Client: The target is a PhoU domain-containing protein from Thioclava dalianensis: MVLYAELGERGAERVISLAMEDLAETLVGIETAAACGDRAQLTERLSHMEDLADQVGLTSMVVVARDLLNCIASGDGTAQAAVLARLMRVADRSLTEVWDLGDLRL

The starting nanobody, numbered sequentially along its chain, is: QVKLEESGGGSVQTGGSLRLTCAASGRTSILYQMGWFRQAPGKEREFVSGIDLKDGSTGYADSVKGRFTISRDNAKNTVDLQMNSLKPEDTAIYYCAASFLSTWSLSEERVVYWGQGTQVTVSS

Folding the sequences together gives this model.
């Protein structure tokens, strides 16, 4: 909604499309950072994902990204693993739903 | 919401220097990249320089490399463009540009926020 006010319909749709690509790349980076134990990179990419998801209105992704950042900050490794798995599922569902809605409109 | 305001434009003779400043206000924490584009009369707007606000890496158009330097002050939410050895070909309206997209390539398609522009005129 904010993007449409700032950029108009065509501009917002362009930026949303680029943001979805950025989200997909960021998700891969989150997986890689988690697998490598790179906490700094994991935190940076999760913060970016939270910001991107907020800009495009993916509320479930905002919540889960924030939850994972909190788990990392608290040092709870078991919660971190569980919330990461949830993030991956929510992200997959969110990206699929956006692409499906786009197809239906065309 | 992010607003960008340019300052420091003006007129200078060939070989002179100018320093442009872009001040960002509003929800600036989401910004990932900032930079400068310019548009000369009758030409398309073109990339000049950009900076990644996370790691400080910079990029420059070939036409300005070695003459222009981009820098940031994250505490002030400003980005500066130091322009040295100015040429008549550098005459243009200079626009501050910003994006929340992470890919370092401040191409015009990735720009989300534009400033109003500031005129730079280089006389011979």
């Amino acid at each position: 909604m904010v993007l449409y006010a700032e950029l108009g319909e065509r501009g917002a749709e362009r930026v949303i499309s680029l943001a979805m690509e950025d989200l997909a790349e960021t998700l891969v980076g989150i997986e890689t950072a988690a697998a490598c134990g790179d906490r700094a990179q994991l935190t940076e990419r999760l913060s970016h994902m939270e910001d991107l998801a907020d800009q495009v209105g993916l509320t479930s992704m905002v919540v889960v990204a924030r939850d994972l950042l909190n788990c990392i900050a608290s040092g709870d490794g078991t919660a971190q693993a569980a919330v990461l798995a949830r993030l991956m599922r929510v992200a997959d569902r969110s990206l699929t739903e956006v692409w499906d809605l786009g197809d239906l409109r065309l | 919401q992010v607003k960008l305001e340019e300052s420091g434009g003006g007129s200078v003779q060939t070989g002179g220097s100018l320093r442009l400043t872009c001040a960002a206000s509003g929800r600036t924490s989401i910004l990932y990249q900032m930079g400068w584009f310019r548009q000369a009369p009758g030409k398309e707007r073109e990339f000049v320089s950009g900076i990644d606000l996370k790691d400080g890496s910079t990029g420059y158009a070939d036409s300005v490399k070695g003459r222009f330097t981009i820098s940031r002050d994250n505490a002030k939410n400003t980005v500066d463009l130091q322009m040295n050895s100015l040429k008549p070909e550098d005459t243009a309206i200079y626009y501050c540009a910003a994006s929340f997209l992470s890919t370092w390539s401040l191409s015009e398609e990735r720009v989300v926020y534009w400033g109003q522009g500031t005129q730079v005129t280089v006389s011979s």

Consultant: Every structure and binding change here is a computational prediction, not an experimental observation.

Client: What happens with the nanobody mutations F100N and Y113E?

Consultant: In CDR3, F100 packs against target L3, V15, L52 and Q55, and Y113 against target E6. Predicted binding is far weaker, and no reliable pose emerges. Asparagine probably covers that largely hydrophobic patch poorly, while glutamate may repel E6.

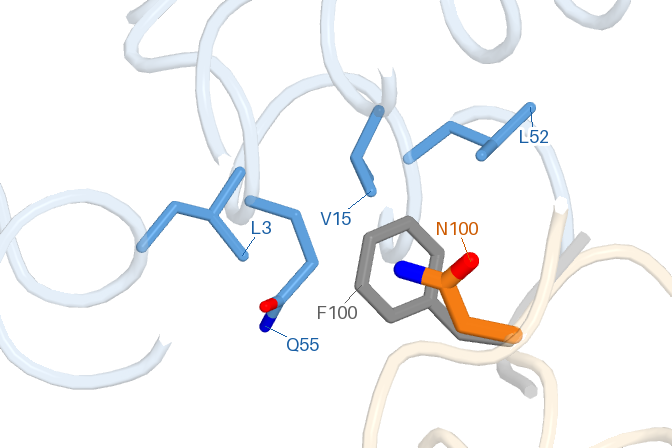
F100N overlaid on the earlier pose near target L3, V15, L52 and Q55, with the old side chain gray, the new one orange and target residues blue. Only one of the repeated predictions is pictured each time, with dashes for its possible hydrogen bonds; only those that persist from model to model count as bonds in the text.

Client: What about L101H with S102K?

Consultant: In CDR3, L101 rests on target L18 and A19, while S102 hydrogen-bonds to target D22 and H48. Predicted affinity decreases. The nanobody docks differently, with H101 hydrogen-bonding to target T96 and K102 forming a salt bridge with target E31. The original site may not accommodate this more polar, bulkier pair.

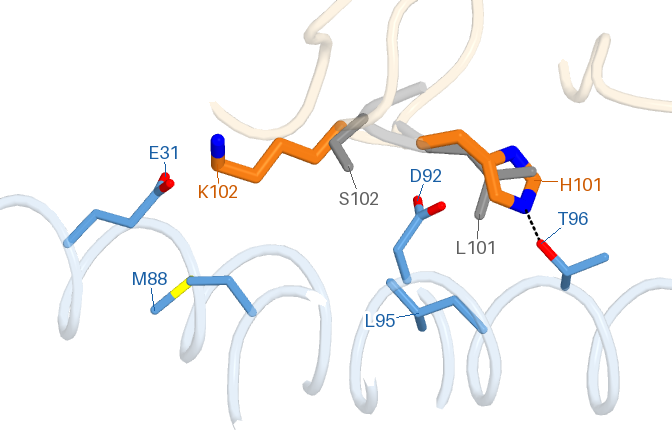
L101H and S102K near target E31, D92 and T96, with the old binder overlaid on the new pose.

Client: And I30M with Y113A?

Consultant: I30 in CDR1 touches target Q55, and Y113 lies against target E6. This design is predicted to bind much more weakly, with no dependable placement. Losing the ring or the branched side chain could loosen packing, but their effects cannot be separated.

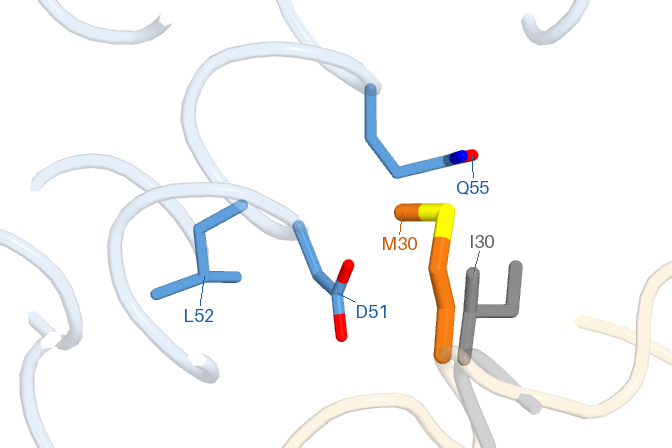
I30M overlaid on the earlier pose near target D51, L52 and Q55.

Client: How do F100S and T103Y fare?

Consultant: F100 covers the target's hydrophobic patch, while T103 in CDR3 only grazes target E25. Predicted affinity decreases sharply, and the pose is uncertain. Serine, like asparagine, probably leaves the patch uncovered, though the tyrosine may contribute.

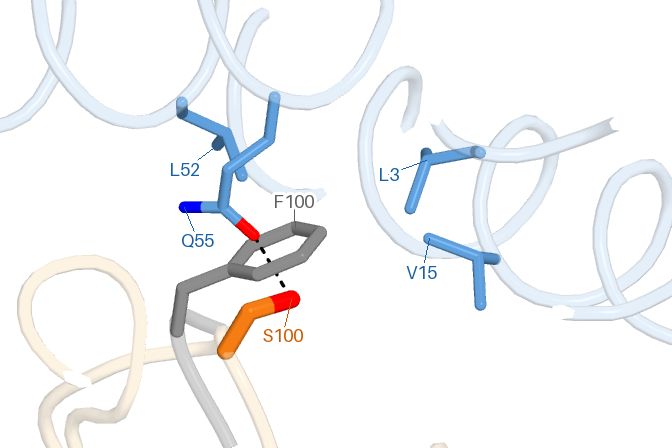
F100S with target L3, V15, L52 and Q55.

Client: What do R27Y and Y113M do?

Consultant: R27 in CDR1 forms a salt bridge with target D54, and Y113 contacts target E6. Predicted binding is much weaker, without a trustworthy pose. Tyrosine cannot keep the charge pairing, a plausible cost alongside the lost ring at 113.

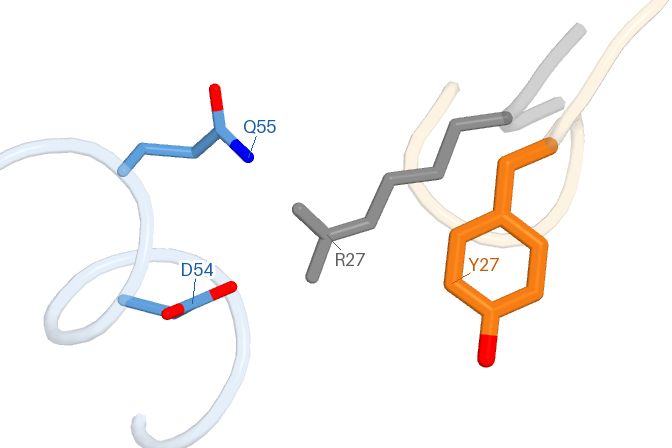
R27Y overlaid on the earlier pose near target D54 and Q55.

Client: What about Q33H with R110Y?

Consultant: Q33 in CDR1 has no consistent target contact, and R110 in CDR3 brushes target R14 and L18. Predicted affinity increases, so this becomes the current lead. Y110 packs on L18, and the nanobody's V111 gains a backbone hydrogen bond to R14, although the S102 hydrogen bond to target H48 and the Y113 packing on target E6 disappear. Replacing a positive charge near R14 with a ring that covers leucine probably helps. H33 makes no steady contact but could act indirectly.

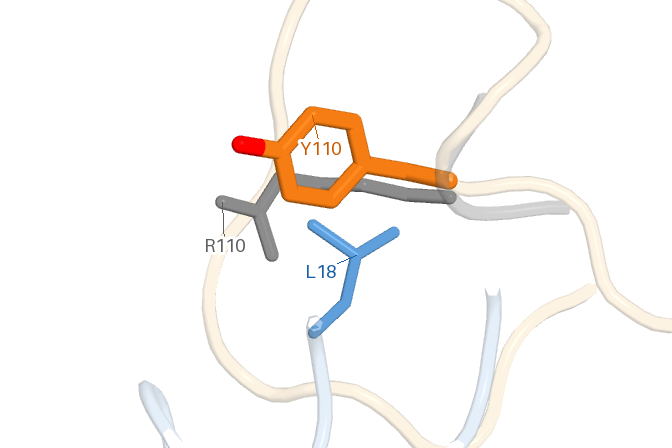
R110Y with target L18.

Client: And S29G with F100W on that lead?

Consultant: S29 in CDR1 skims target D51, and F100 sits on the hydrophobic patch. Predicted binding is essentially unchanged, so the current lead stays. W100 keeps the packing, reaches target A19 and hydrogen-bonds to target Q55, while S102 regains its bond to target H48. A larger ring seems to fit, but the extra contacts bring no net gain alongside G29.

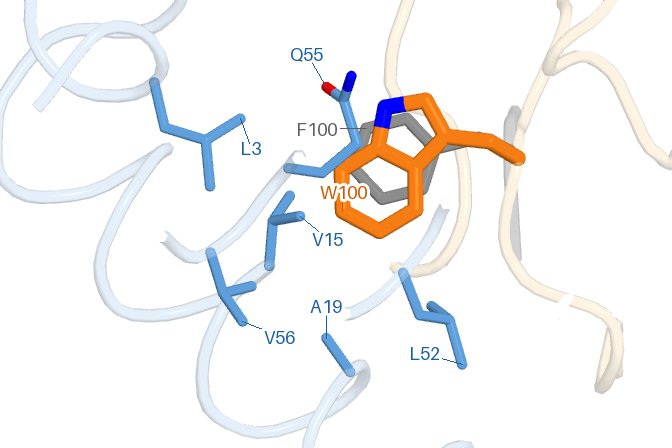
F100W with target L3, V15, A19, L52 and Q55.

Client: How about F100L and Y110A?

Consultant: F100 covers the patch, and Y110 covers target L18. The design is predicted to bind far more weakly. L100 only grazes the patch, and A110 hardly reaches L18, suggesting that these smaller side chains leave too much surface exposed.

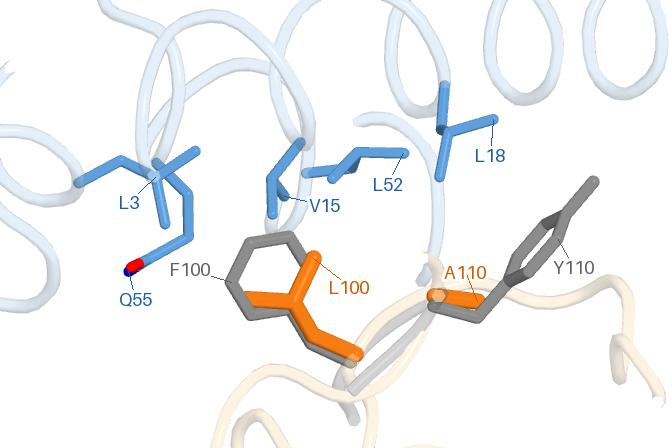
F100L and Y110A with target L3, V15, L18, L52 and Q55.

Client: What happens with F100Y and L101V?

Consultant: These neighbors pack on the patch and on target L18 and A19, respectively. Predicted affinity decreases greatly, and no convincing pose is found. Tyrosine's hydroxyl may sit poorly there, or valine may be too short.

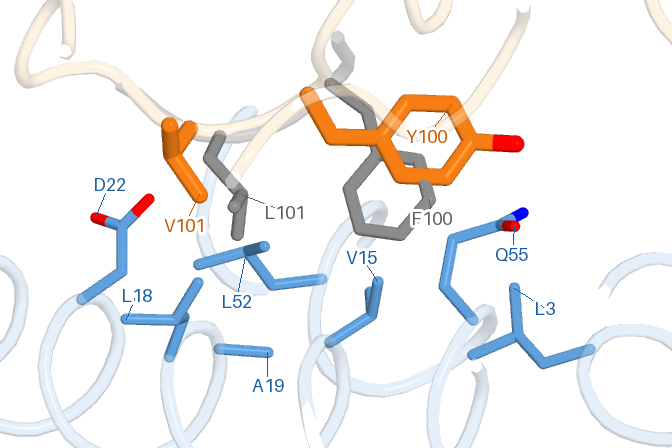
F100Y and L101V overlaid on the earlier pose near target L3, V15, L18, A19 and L52.

Client: And I30F with Y32L?

Consultant: In CDR1, I30 contacts target Q55, and Y32 packs on target H48. Predicted binding is far weaker. F30 adds packing on target D51, and Y113 hydrogen-bonds to target E6, but L32 scarcely meets H48. Losing the aromatic contact with histidine may outweigh those gains.

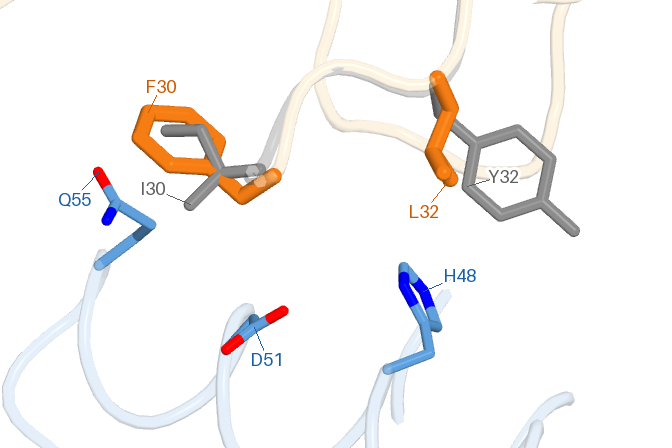
I30F and Y32L with target H48, D51 and Q55.

Client: What about I30R with Y32S?

Consultant: Again, the original residues touch target Q55 and H48. Predicted affinity decreases steeply. R30 forms salt bridges with target D51 and D54, yet S32 has no stable contact. Both designs gain contacts at 30 while losing them at 32, which points to Y32 without isolating it.

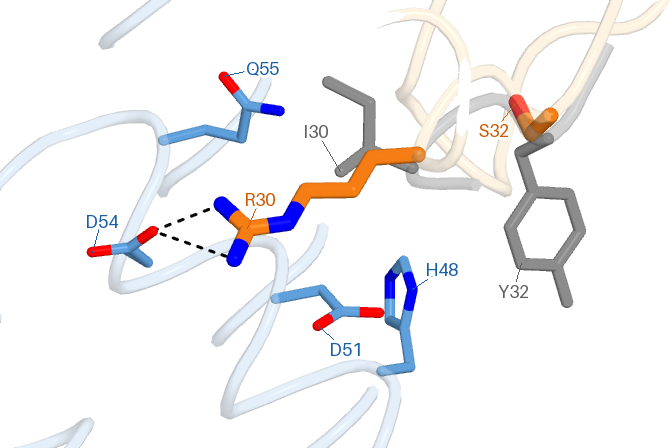
I30R and Y32S with target H48, D51, D54 and Q55.

Client: How do D52N and T103R fare?

Consultant: The nanobody's D52, in CDR2, makes no steady contact, while T103 hydrogen-bonds to target E25 in the current lead. This design is predicted to bind more tightly and becomes the current lead. R103 forms salt bridges with target E21 and E25, and I30 gains packing on target D51. A long, positive side chain likely suits these glutamates. N52 stays out of contact, though removing its negative charge may also help.

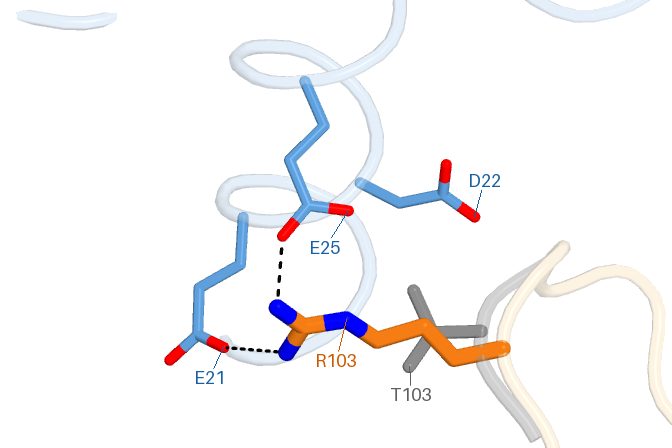
T103R with target E21, D22 and E25.

Client: What do K54R and F100L do?

Consultant: The nanobody's K54, in CDR2, brushes target E44, and F100 occupies the patch. Predicted binding is much weaker. R54 has no consistent contact, and L100 lands on target M20 in a different pose. Leucine may be unable to anchor the loop at its usual site.

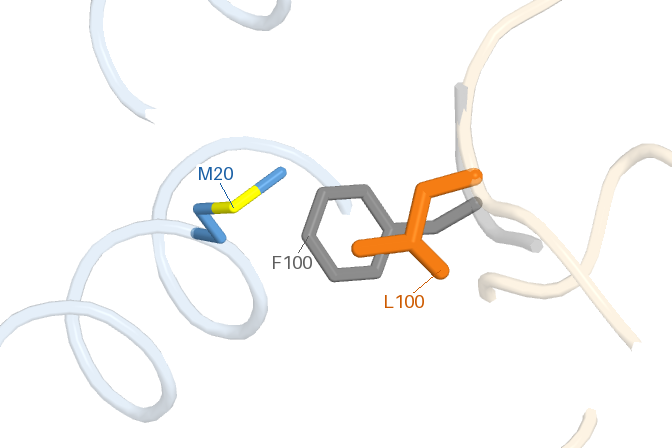
F100L near target M20, with the old binder overlaid on the new pose.

Client: And I30L with Y113H?

Consultant: I30 packs on target D51 and Q55, while Y113 now only skims target E6 and Q55. Predicted affinity decreases. L30 makes just glancing contact, H113 barely meets E6, and the framework's Q1 stops packing on E6. Isoleucine's shape may fit better, though both mutations could matter.

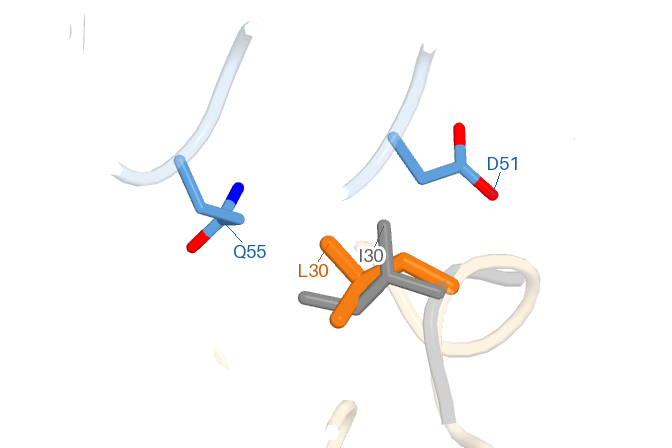
I30L with target D51 and Q55.

Client: What about F100L with W104G?

Consultant: F100 spans the patch, whereas W104 in CDR3 has no steady target contact. The design is predicted to bind much more weakly. L100 keeps only its packing on target L52, and Q1 loses target V2, although R103 gains target D22. Leucine again seems inadequate, and glycine may loosen the loop.

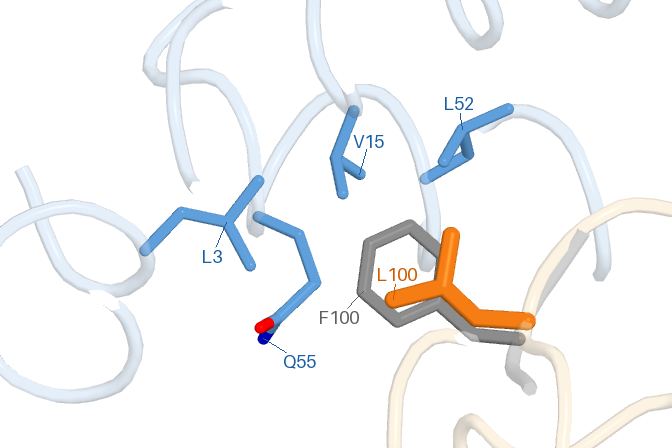
F100L with target L3, V15, L52 and Q55.

Client: How about E109P and Y110L?

Consultant: In CDR3, the E109 backbone hydrogen-bonds to target R14, and Y110 packs on target L18. Predicted binding is weaker. Both contacts persist, and Q1 gains a hydrogen bond to target Q55, so the contacts do not explain the decline.

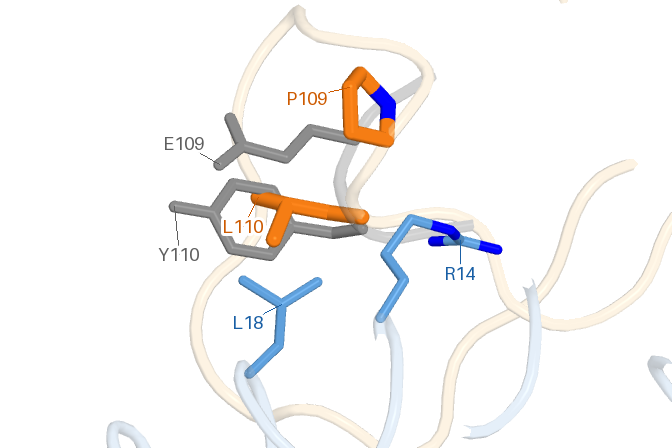
E109P and Y110L with target R14 and L18.

Client: And K54Y with E109D?

Consultant: K54 lightly touches target E44, and E109 bonds through its backbone to target R14. Predicted affinity decreases. Y54 packs on E44, and D109 keeps the backbone bond, leaving no obvious cause in the contacts.

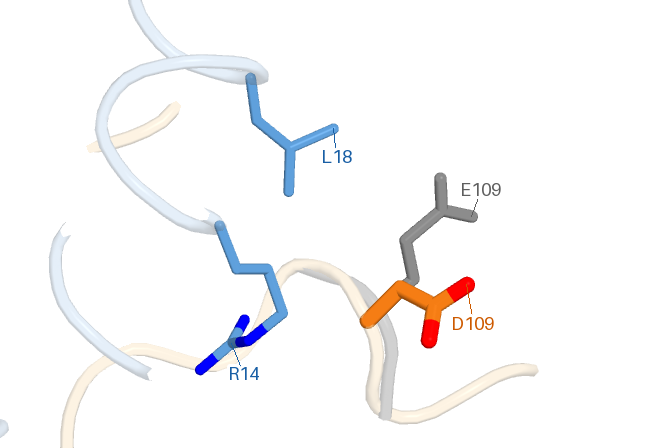
E109D with target R14 and L18.

Client: What happens with F100Y and S102A?

Consultant: F100 covers the patch, while S102 packs on target H48 and hydrogen-bonds to target D22 through both backbone and side chain. This design is predicted to bind more weakly. Y100 loses target L3, and A102 loses the side-chain bond, although L101 gains target L52. Either loss could be responsible.

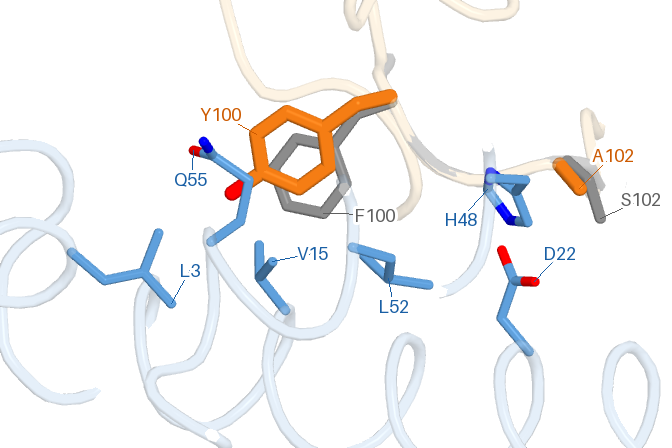
F100Y and S102A with target L3, V15, D22, H48, L52 and Q55.

Client: Which design is best overall?

Consultant: The current lead, carrying Q33H, D52N, T103R and R110Y. Its predicted binding is far stronger than the starting nanobody's, with moderate confidence in the modelled interface. Its sequence is: QVKLEESGGGSVQTGGSLRLTCAASGRTSILYHMGWFRQAPGKEREFVSGINLKDGSTGYADSVKGRFTISRDNAKNTVDLQMNSLKPEDTAIYYCAASFLSRWSLSEEYVVYWGQGTQVTVSS

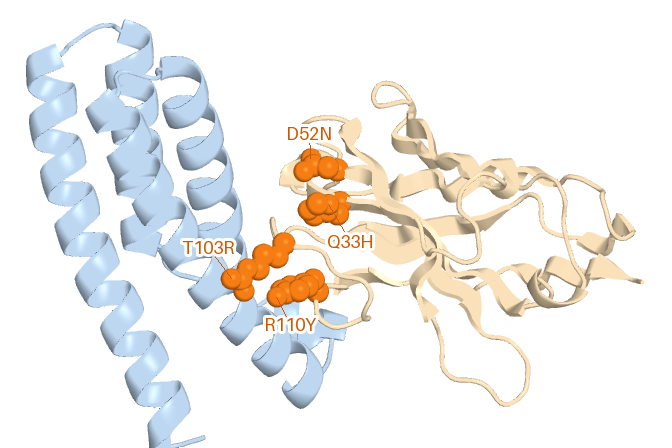
The final complex, with the target pale blue, the binder pale orange and side chains that differ from the start as orange spheres.

Client: What does this target want from a binder?

Consultant: The predictions favor a large, hydrophobic aromatic at nanobody position 100, phenylalanine or possibly tryptophan, over target L3, V15, L52 and Q55. Beside it, they favor L101 on target L18 and A19, a small hydrogen-bonding S102 at target D22, and a positive R103 between target E21 and E25. Y110 adds cover for L18, while the backbone at 109 and 111 holds target R14. In CDR1, they favor R27 opposite target D54, branched I30 against target D51 and Q55, and aromatic Y32 on target H48.

They argue against leucine, tyrosine or small polar residues at 100, and against losing the ring at 32. Replacing Y113 also accompanies weaker predicted binding every time, despite its slight contact in the lead. Because the mutations come in pairs, each of these preferences remains an inference.